Residue swaps in a minibinder against the carboxylesterase BioH

The target was the carboxylesterase BioH, a biotin synthesis protein from Gammaproteobacteria.

Target sequence, possibly one domain of the protein: MNNIWWQTKGQGNVHLVLLHGWGLNAEVWRCIDEELSSHFTLHLVDLPGFGRSRGFGALSLADMAEAVLQQAPDKAIWLGWSLGGLVASQIALTHPERVQALVTVASSPLF

Starting minibinder sequence: QTLKEILEELQRRIKRADKRSGGKRRRFIVLIERVSDNRFRPLGIVEASGLSEEEYRERLIELNKAQ

The two are predicted to dock like this:
Amino acid sequence: MNNIWWQTKGQGNVHLVLLHGWGLNAEVWRCIDEELSSHFTLHLVDLPGFGRSRGFGALSLADMAEAVLQQAPDKAIWLGWSLGGLVASQIALTHPERVQALVTVASSPLF
Amino acid sequence: QTLKEILEELQRRIKRADKRSGGKRRRFIVLIERVSDNRFRPLGIVEASGLSEEEYRERLIELNKAQ
């Protein structure tokens, strides 16, 4: 049973899915969600086992990716930070037709 | 740059790519770096539409190793 917390905001033609990092939840995007939803149809997700997405046992990366895809739009820009970047990359590998673009956040410092 | 600015530029690139005809798939891989709380720097934007499926997969595997 998948109890993935999922919130959709905005009415833009291009869909944007935001995936948080390990130990976090979709609240990390709060400071930018109104700005982004003014331009995109924004999808905020608590990854399985994190935040408000409860009821999951141990999941592999592939299992997380498939669970997220069950509620995802047919095609979107996927953005992920840390663990969320790995999940988005997994989706791009197994279902490239669902991914308009993959955006990942490097953890390296600027210097 | 803000994340919105980076994503708006990406959207413009996607829109330009969509105007080109042919059987190529339009794929983009973008790596960004966090500079501060709300600021990001694009490290690279790759229009992957000219890549084979195998080349696209190899690029993603390399990216995953970097994370």
């Amino acid at each position: 049973m998948n109890n993935i917390w999922w919130q959709t905001k905005g009415q833009g033609n291009v869909h944007l899915v935001l995936l948080h990092g390990w130990g976090l939840n979709a609240e990390v995007w709060r400071c930018i969600d109104e700005e982004l939803s003014s331009h995109f149809t924004l999808h905020l997700v608590d990854l399985p086992g994190f935040g408000r997405s409860r009821g999951f046992g141990a999941l592999s990366l592939a299992d997380m990716a498939e669970a997220v895809l069950q509620q995802a739009p047919d095609k979107a820009i996927w953005l992920g930070w840390s663990l969320g970047g790995l999940v988005a990359s997994q989706i791009a590998l197994t279902h490239p037709e669902r991914v308009q673009a993959l955006v990942t956040v490097a953890s390296s410092p600027l210097f | 740059q803000t994340l919105k600015e980076i994503l708006e530029e990406l959207q413009r690139r996607i829109k330009r790519a969509d105007k080109r005809s042919g059987g190529k798939r339009r794929r983009f891989i973008v790596l960004i770096e966090r500079v501060s709380d709300n600021r990001f720097r694009p490290l690279g934007i790759v229009e992957a539409s000219g890549l084979s499926e195998e080349e696209y997969r190899e690029r993603l595997i390399e990216l995953n190793k970097a994370q």

All structures and effects on binding described here were computed, and none was measured.

The first round made I14R in the binder's first helix, where Ile14 lay against target Ile77 and Gln100. The variant was expected to be a weaker binder than the starting design, which remained the incumbent. Arg14 hydrogen-bonded to the backbone of target Gln100 but no longer touched Ile77, suggesting that the polar bond did not repay the lost hydrophobic packing.

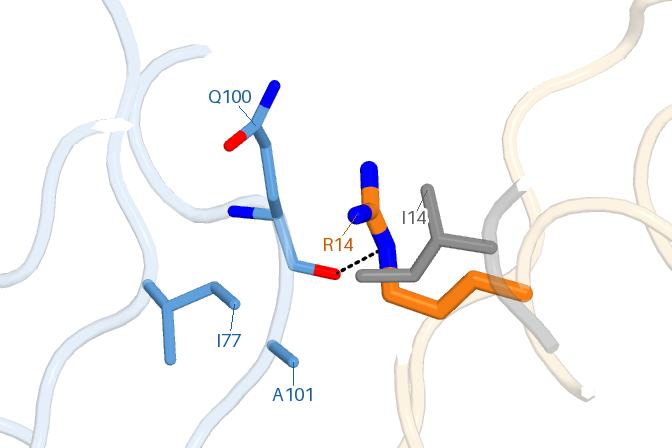
I14R, with the old side chain in gray, the new one in orange, and target Ile77, Gln100 and Ala101 in blue. Throughout, dashed lines are the polar contacts of just the one model drawn; only those that persist from model to model count as bonds in the text.

Round 2 tested F28G+L60W. Binder Phe28, in the first strand, touched target Ala101 and paired with the backbone of Leu102, while binder Leu60, in the second helix, met target Ala92 and Leu93. A much weaker binder was expected. It could not be placed reliably on the target. Glycine may have loosened the strand, or tryptophan may have been too large.

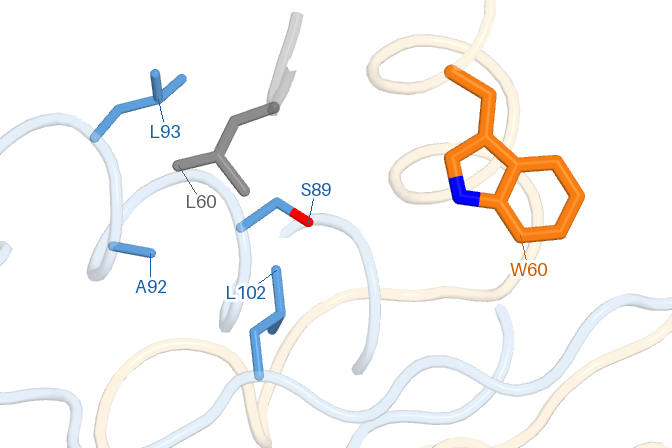
L60W, with the variant laid onto the earlier design's pose, near target Ala92 and Leu93.

In round 3, E33Q+N64D replaced binder Glu33, which grazed target Ala106, and binder Asn64, which touched target Leu86 and hydrogen-bonded to Ser89. Expected binding was about the same, and the incumbent stayed. Gln33 remained marginal and Asp64 kept the bond to target Ser89, which may explain why moving a negative charge mattered little.

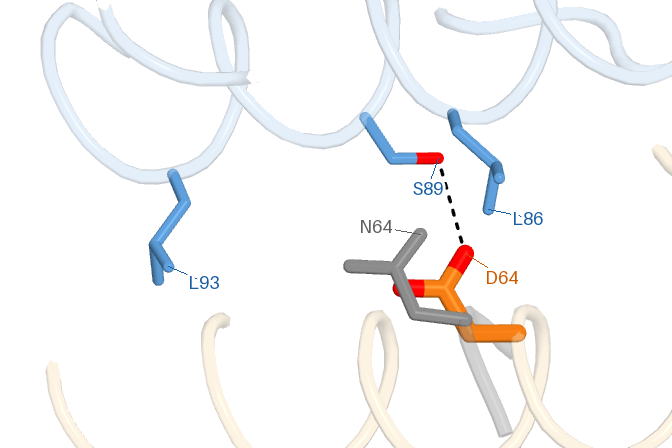
N64D beside target Leu86, Ser89 and Leu93.

Round 4 made L10Y, at a binder leucine resting on target Ile77 and Ala101. This design was expected to be a far weaker binder. No dependable model of the complex emerged, but a rigid ring with a polar hydroxyl plausibly fitted this nonpolar patch poorly.

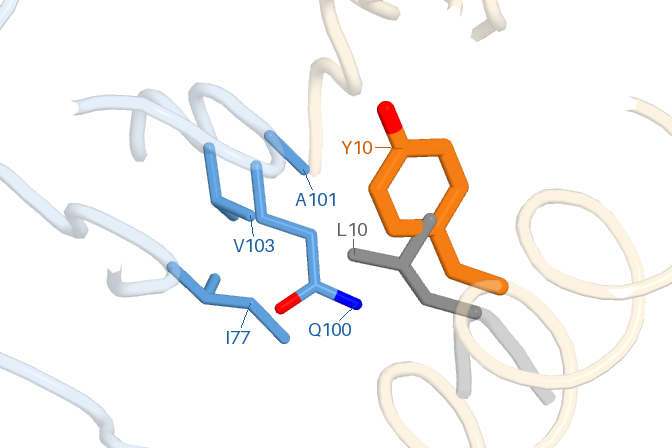
L10Y near target Ile77, Ala101 and Val103.

Round 5 tried R27L+L31K in the first strand. Binder Arg27 only brushed target Pro96 and Gln100, and binder Leu31 lay on target Thr104 and Ala106. The pair was expected to give a stronger binder, and both swaps were carried forward. Leu27 packed against target Ala101, Lys31 made only light contact, and binder Arg34 gained a hydrogen bond to the backbone of target Val28. Nonpolar bulk may have been more useful at position 27 than at 31, although neither swap was tested alone.

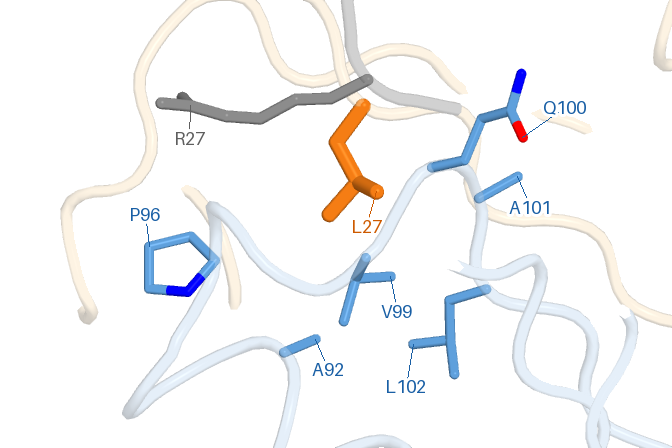
R27L with target Pro96, Gln100 and Ala101.

In round 6, L3I+E33Y changed binder Leu3, which contacted target Leu36 and Leu79, and binder Glu33, still at the fringe of target Ala106. The expectation was a much weaker binder. Its position on the target was uncertain, so contacts could not explain the result. Isoleucine branches closer to the backbone than leucine and may have fitted badly, but the tyrosine could also have been responsible.

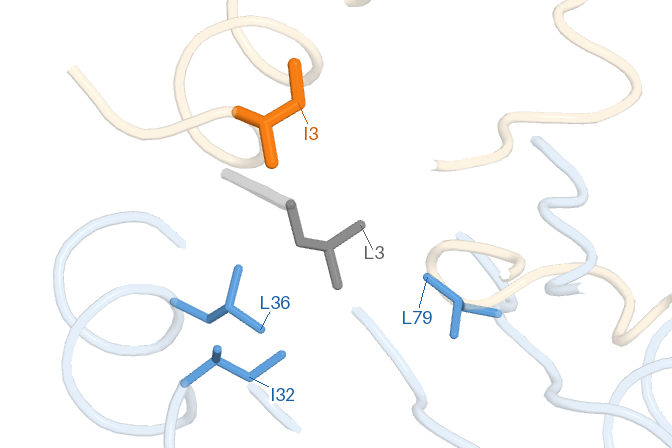
L3I, with the variant superimposed on the earlier design's pose, near target Ile32, Leu36 and Leu79.

Round 7 introduced K4L+E8M in the first helix. Binder Lys4 lay against target Glu35 and His39, and binder Glu8 against the same histidine. The variant was expected to be a stronger binder and became the incumbent. Leu4 kept the lysine's partners and added target Leu36 and Phe40, while Met8 stayed on target His39. Better burial of this hydrophobic patch was a likely reason, though the two swaps were not separated.

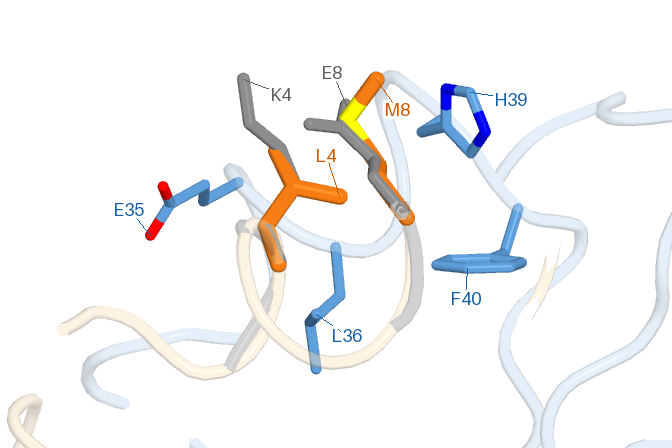
K4L+E8M against target Glu35, Leu36, His39 and Phe40.

Round 8 tested M8Q+Q11L. Binder Met8 touched target His39, and binder Gln11 hydrogen-bonded to that histidine and touched target Phe40. The design was expected to bind about as well as the incumbent and was not kept. Gln8 drew back from the histidine, whereas Leu11 met target Val14, Phe40 and Ile77. The new packing may have offset the lost interactions.

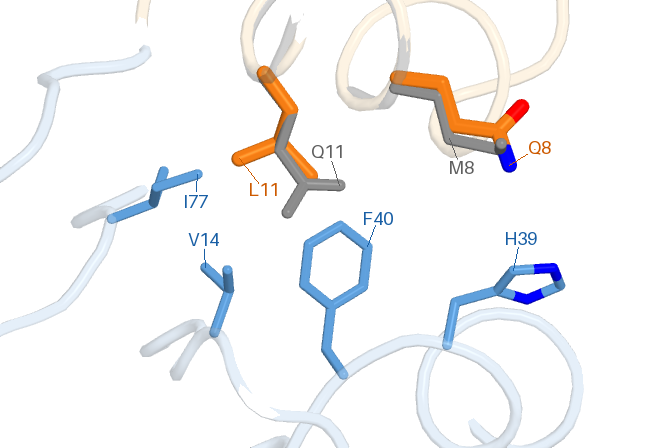
M8Q+Q11L with target Val14, His39, Phe40 and Ile77.

In round 9, M8I+Y56F replaced binder Met8, on target His39, and binder Tyr56, which touched target Pro96 and hydrogen-bonded to the backbone of Ala92. Little change in binding was expected, and the incumbent stood. Ile8 still met the histidine. Phe56 lacked the hydrogen bond but settled against target Ser89, Ala92, Leu93 and Leu102, apparently an even trade.

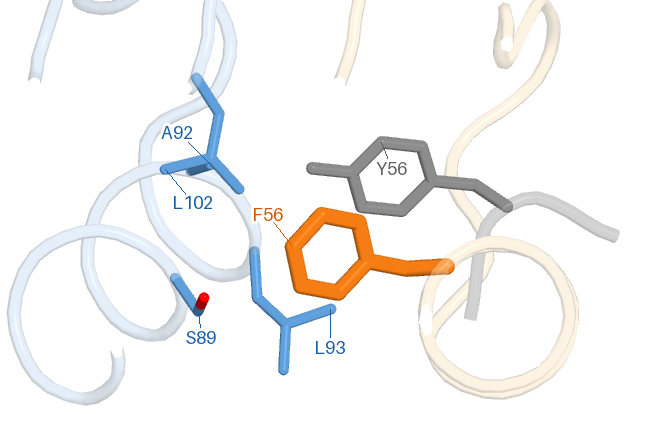
Y56F, with the old binder laid onto the new pose, among target Ser89, Ala92, Leu93 and Leu102.

Round 10 made Y56R at the same tyrosine, the partner of target Ala92 and Pro96. A weaker binder was expected. Arg56 hydrogen-bonded to the backbone of target Leu93 but gave up the packing on Pro96. Taken with the phenylalanine variant, this suggested that the site depended more on ring packing than on a hydrogen bond.

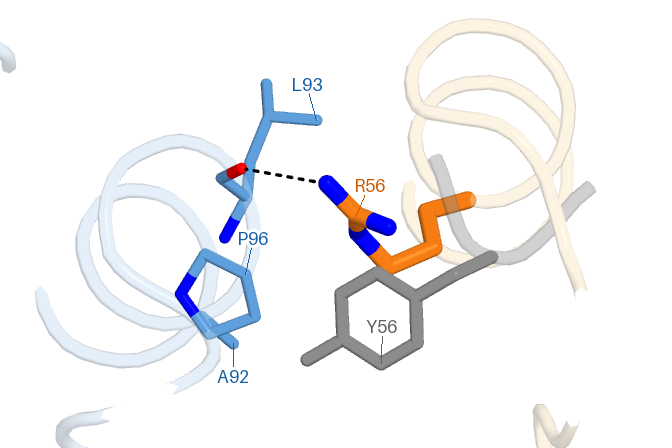
Y56R beside target Ala92, Leu93 and Pro96.

Round 11 tested L3F+F28T. Binder Leu3 touched target Ile32, Leu36 and Leu79, and binder Phe28 lay on target Ala101 while pairing with Leu102. The resulting design was expected to be a far weaker binder. Phe3 left target Leu36 and reached Trp29, Trp81 and Val105, while Thr28 kept only the backbone pairing. Binder Val30, Phe40 and Leu60 all lost packing, so the swaps may have disturbed the wider fit.

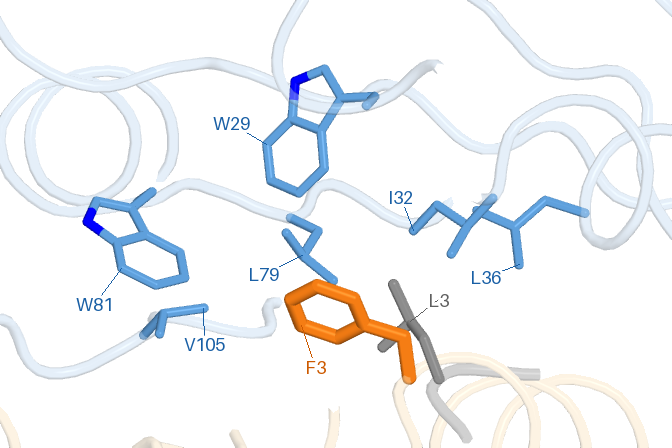
L3F among target Trp29, Ile32, Leu36, Leu79, Trp81 and Val105.

In round 12, I14F+F40W altered binder Ile14, by then only skimming target Gln100 and Ala101, and binder Phe40, which reached target Ile32 from the second strand. Binding was expected to be weaker. Phe14 touched target Gln100, and Trp40 moved to target Val105 and Pro109. Leaving target Ile32 was one possible cost, but either swap could have contributed.

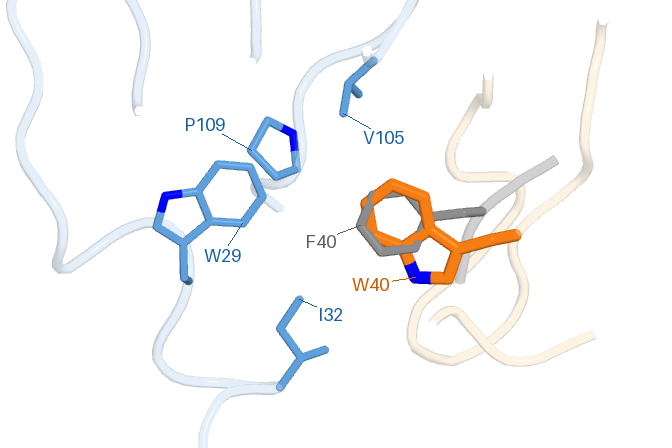
F40W with target Trp29, Ile32, Val105 and Pro109.

Round 13 tried L3F+V30L. Binder Leu3 sat on target Ile32, Leu36 and Leu79, while binder Val30 touched target Val103 and formed backbone hydrogen bonds with Leu102 and Thr104. This variant was expected to be a weaker binder. Both new residues kept those partners, but binder Gln11, Arg34 and Phe40 lost packing, perhaps because the extra bulk shifted the interface.

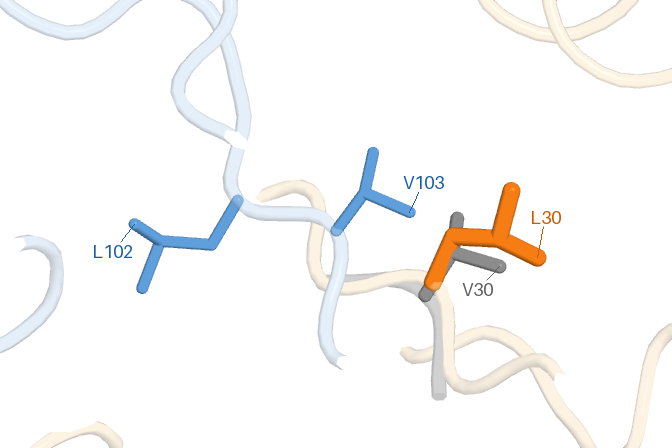
V30L next to target Leu102 and Val103.

Round 14 made the single swap F40L, at the binder ring resting on target Ile32. It was expected to yield a much weaker binder. Leu40 found no lasting contact, binder Leu3 lost target Leu36, and binder Arg34 lost target Trp81. Since neither leucine nor tryptophan held target Ile32, phenylalanine's particular size and shape seemed to matter.

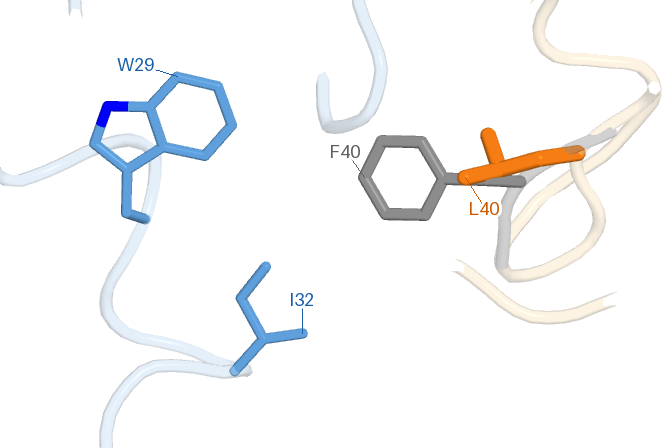
F40L near target Trp29 and Ile32.

Round 15 tested R34N+N64H. Binder Arg34 hydrogen-bonded to the backbone of target Val28 and lay against Trp29 and Trp81, and binder Asn64 bonded to target Ser89. A far weaker binder was expected. Asn34 kept target Trp81 and bonded through its backbone to Ser107, but lost Val28 and Trp29. His64 retained target Ser89 and added Thr104. Losing arginine's reach was a plausible cause, though the histidine could not be excluded.

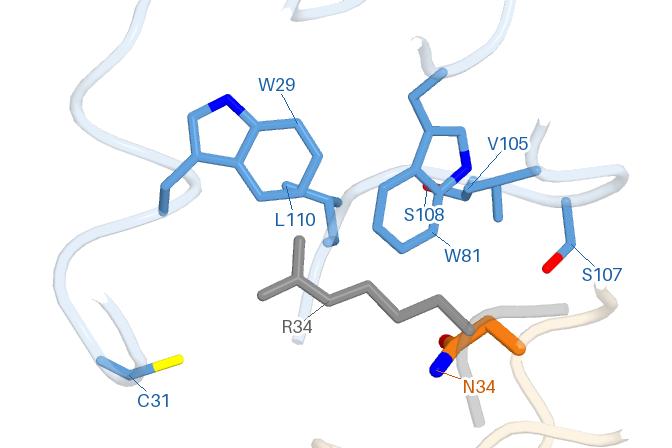
R34N with target Trp29, Trp81 and Ser107.

In round 16, L7E+K31N replaced binder Leu7, seated on target Leu16 and Phe40, and binder Lys31, in light contact with target Thr104. The design was expected to be a much weaker binder. Glu7 faced the same nonpolar residues, and Asn31 hydrogen-bonded to target Thr104. Burying a carboxylate is costly and probably outweighed any gain from the asparagine, although the swaps were tested only together.

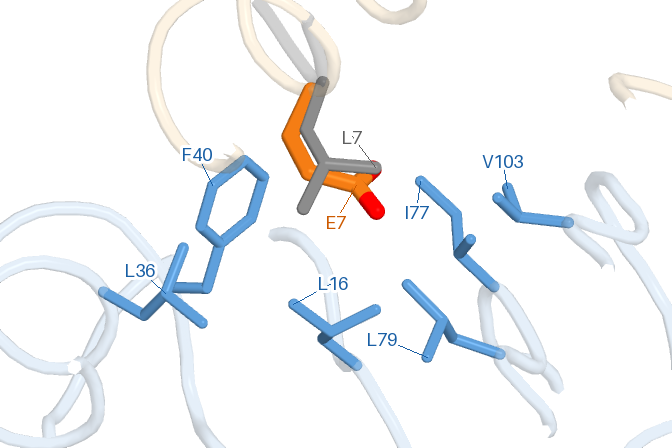
L7E among target Leu16, Leu36, Phe40 and Leu79.

Round 17 made L4F+V30A. Binder Leu4 contacted target Glu35, Leu36, His39 and Phe40, and binder Val30 lay on target Val103 within the strand pairing. Much weaker binding was expected. Phe4 missed target Phe40, whereas Ala30 kept the valine's partners. These modest contact changes did not explain so large a drop; a poorly fitting ring or thinner packing by alanine might have contributed.

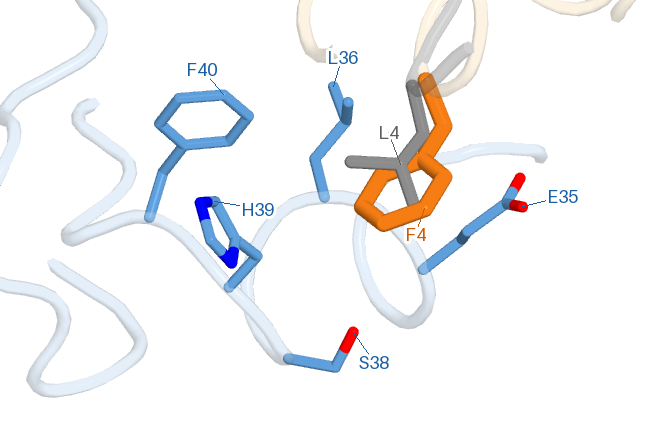
L4F against target Glu35, Leu36, His39 and Phe40.

Round 18 tried L4Q+L10M, changing the same Leu4 along with binder Leu10, which rested on target Ile77 and Ala101. The pair was expected to make a weaker binder. Met10 kept its neighbors and added target Val103, but Gln4 retained only target Glu35. Uncovering the hydrophobic patch beside position 4 seemed the likelier cause, though it was not isolated.

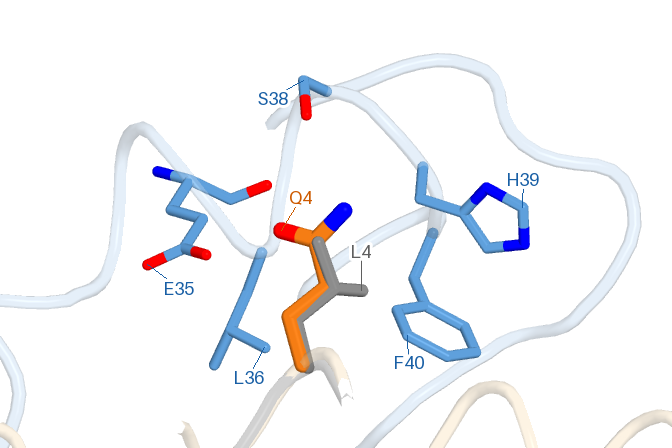
L4Q beside target Glu35, Leu36, His39 and Phe40.

Round 19 made N64Q in the second helix, where binder Asn64 hydrogen-bonded to target Ser89. The variant was expected to be a stronger binder and replaced the incumbent. Gln64 bonded to both target Ser89 and Gln90, while binder Arg57 and Gln67 gained packing on target Leu93 and Leu86, respectively. The extra methylene probably let the amide reach a partner that asparagine, aspartate and histidine had not.

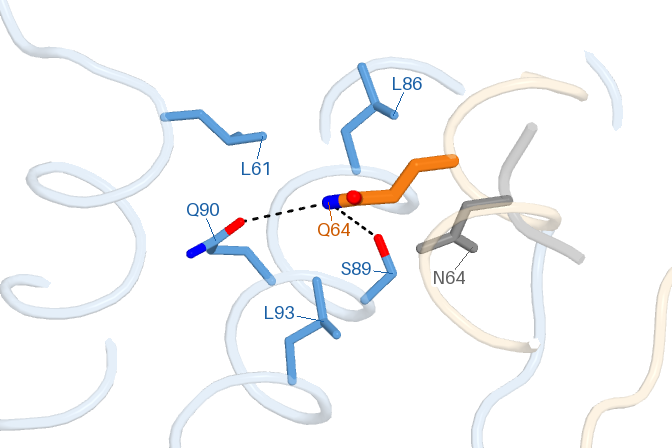
N64Q with target Leu86, Ser89, Gln90 and Leu93.

The best design overall carried K4L+E8M+R27L+L31K+N64Q. It was expected to be a much stronger binder than the starting design, and its interface was predicted with confidence.

Final sequence: QTLLEILMELQRRIKRADKRSGGKRRLFIVKIERVSDNRFRPLGIVEASGLSEEEYRERLIELQKAQ

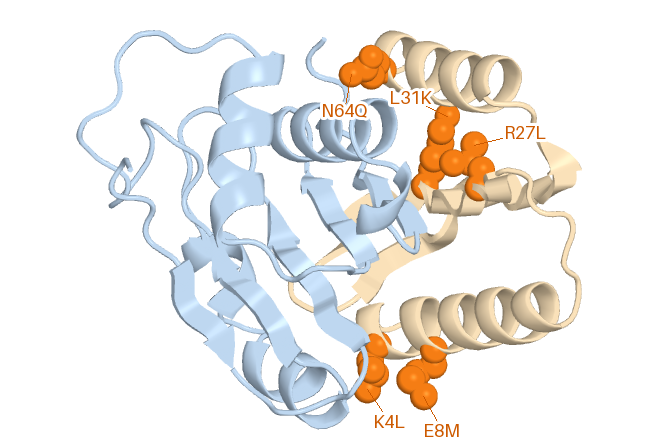
The final complex, with the target in pale blue, the binder in pale orange, and side chains that differ from the start as orange spheres.

The predictions favored a binder that paired its first strand, through positions 28, 30 and 32, with the target backbone from Leu102 to Ala106. Phenylalanine at 28 and valine at 30 supplied packing there, and every variant that replaced either fared worse, always alongside another swap. Leucine at 27 and lysine at 31 were favored as a pair. Binder Phe40 was preferred against target Ile32, and the long side chain of binder Arg34 appeared to suit target Val28 and Trp81.

In the first helix, the predictions favored leucines at 3, 4, 7 and 10 over the hydrophobic surface formed by target Leu16, Leu36, Phe40, Ile77 and Leu79, while binder positions 8 and 11 were more tolerant. In the second helix, they favored an aromatic ring at 56, leucine at 60, and glutamine at 64 to reach target Ser89 and Gln90. They argued against glutamate at 7, arginine at 14 or 56, and aromatic rings in place of the interface leucines, and against gaining a hydrogen bond at the expense of nonpolar packing.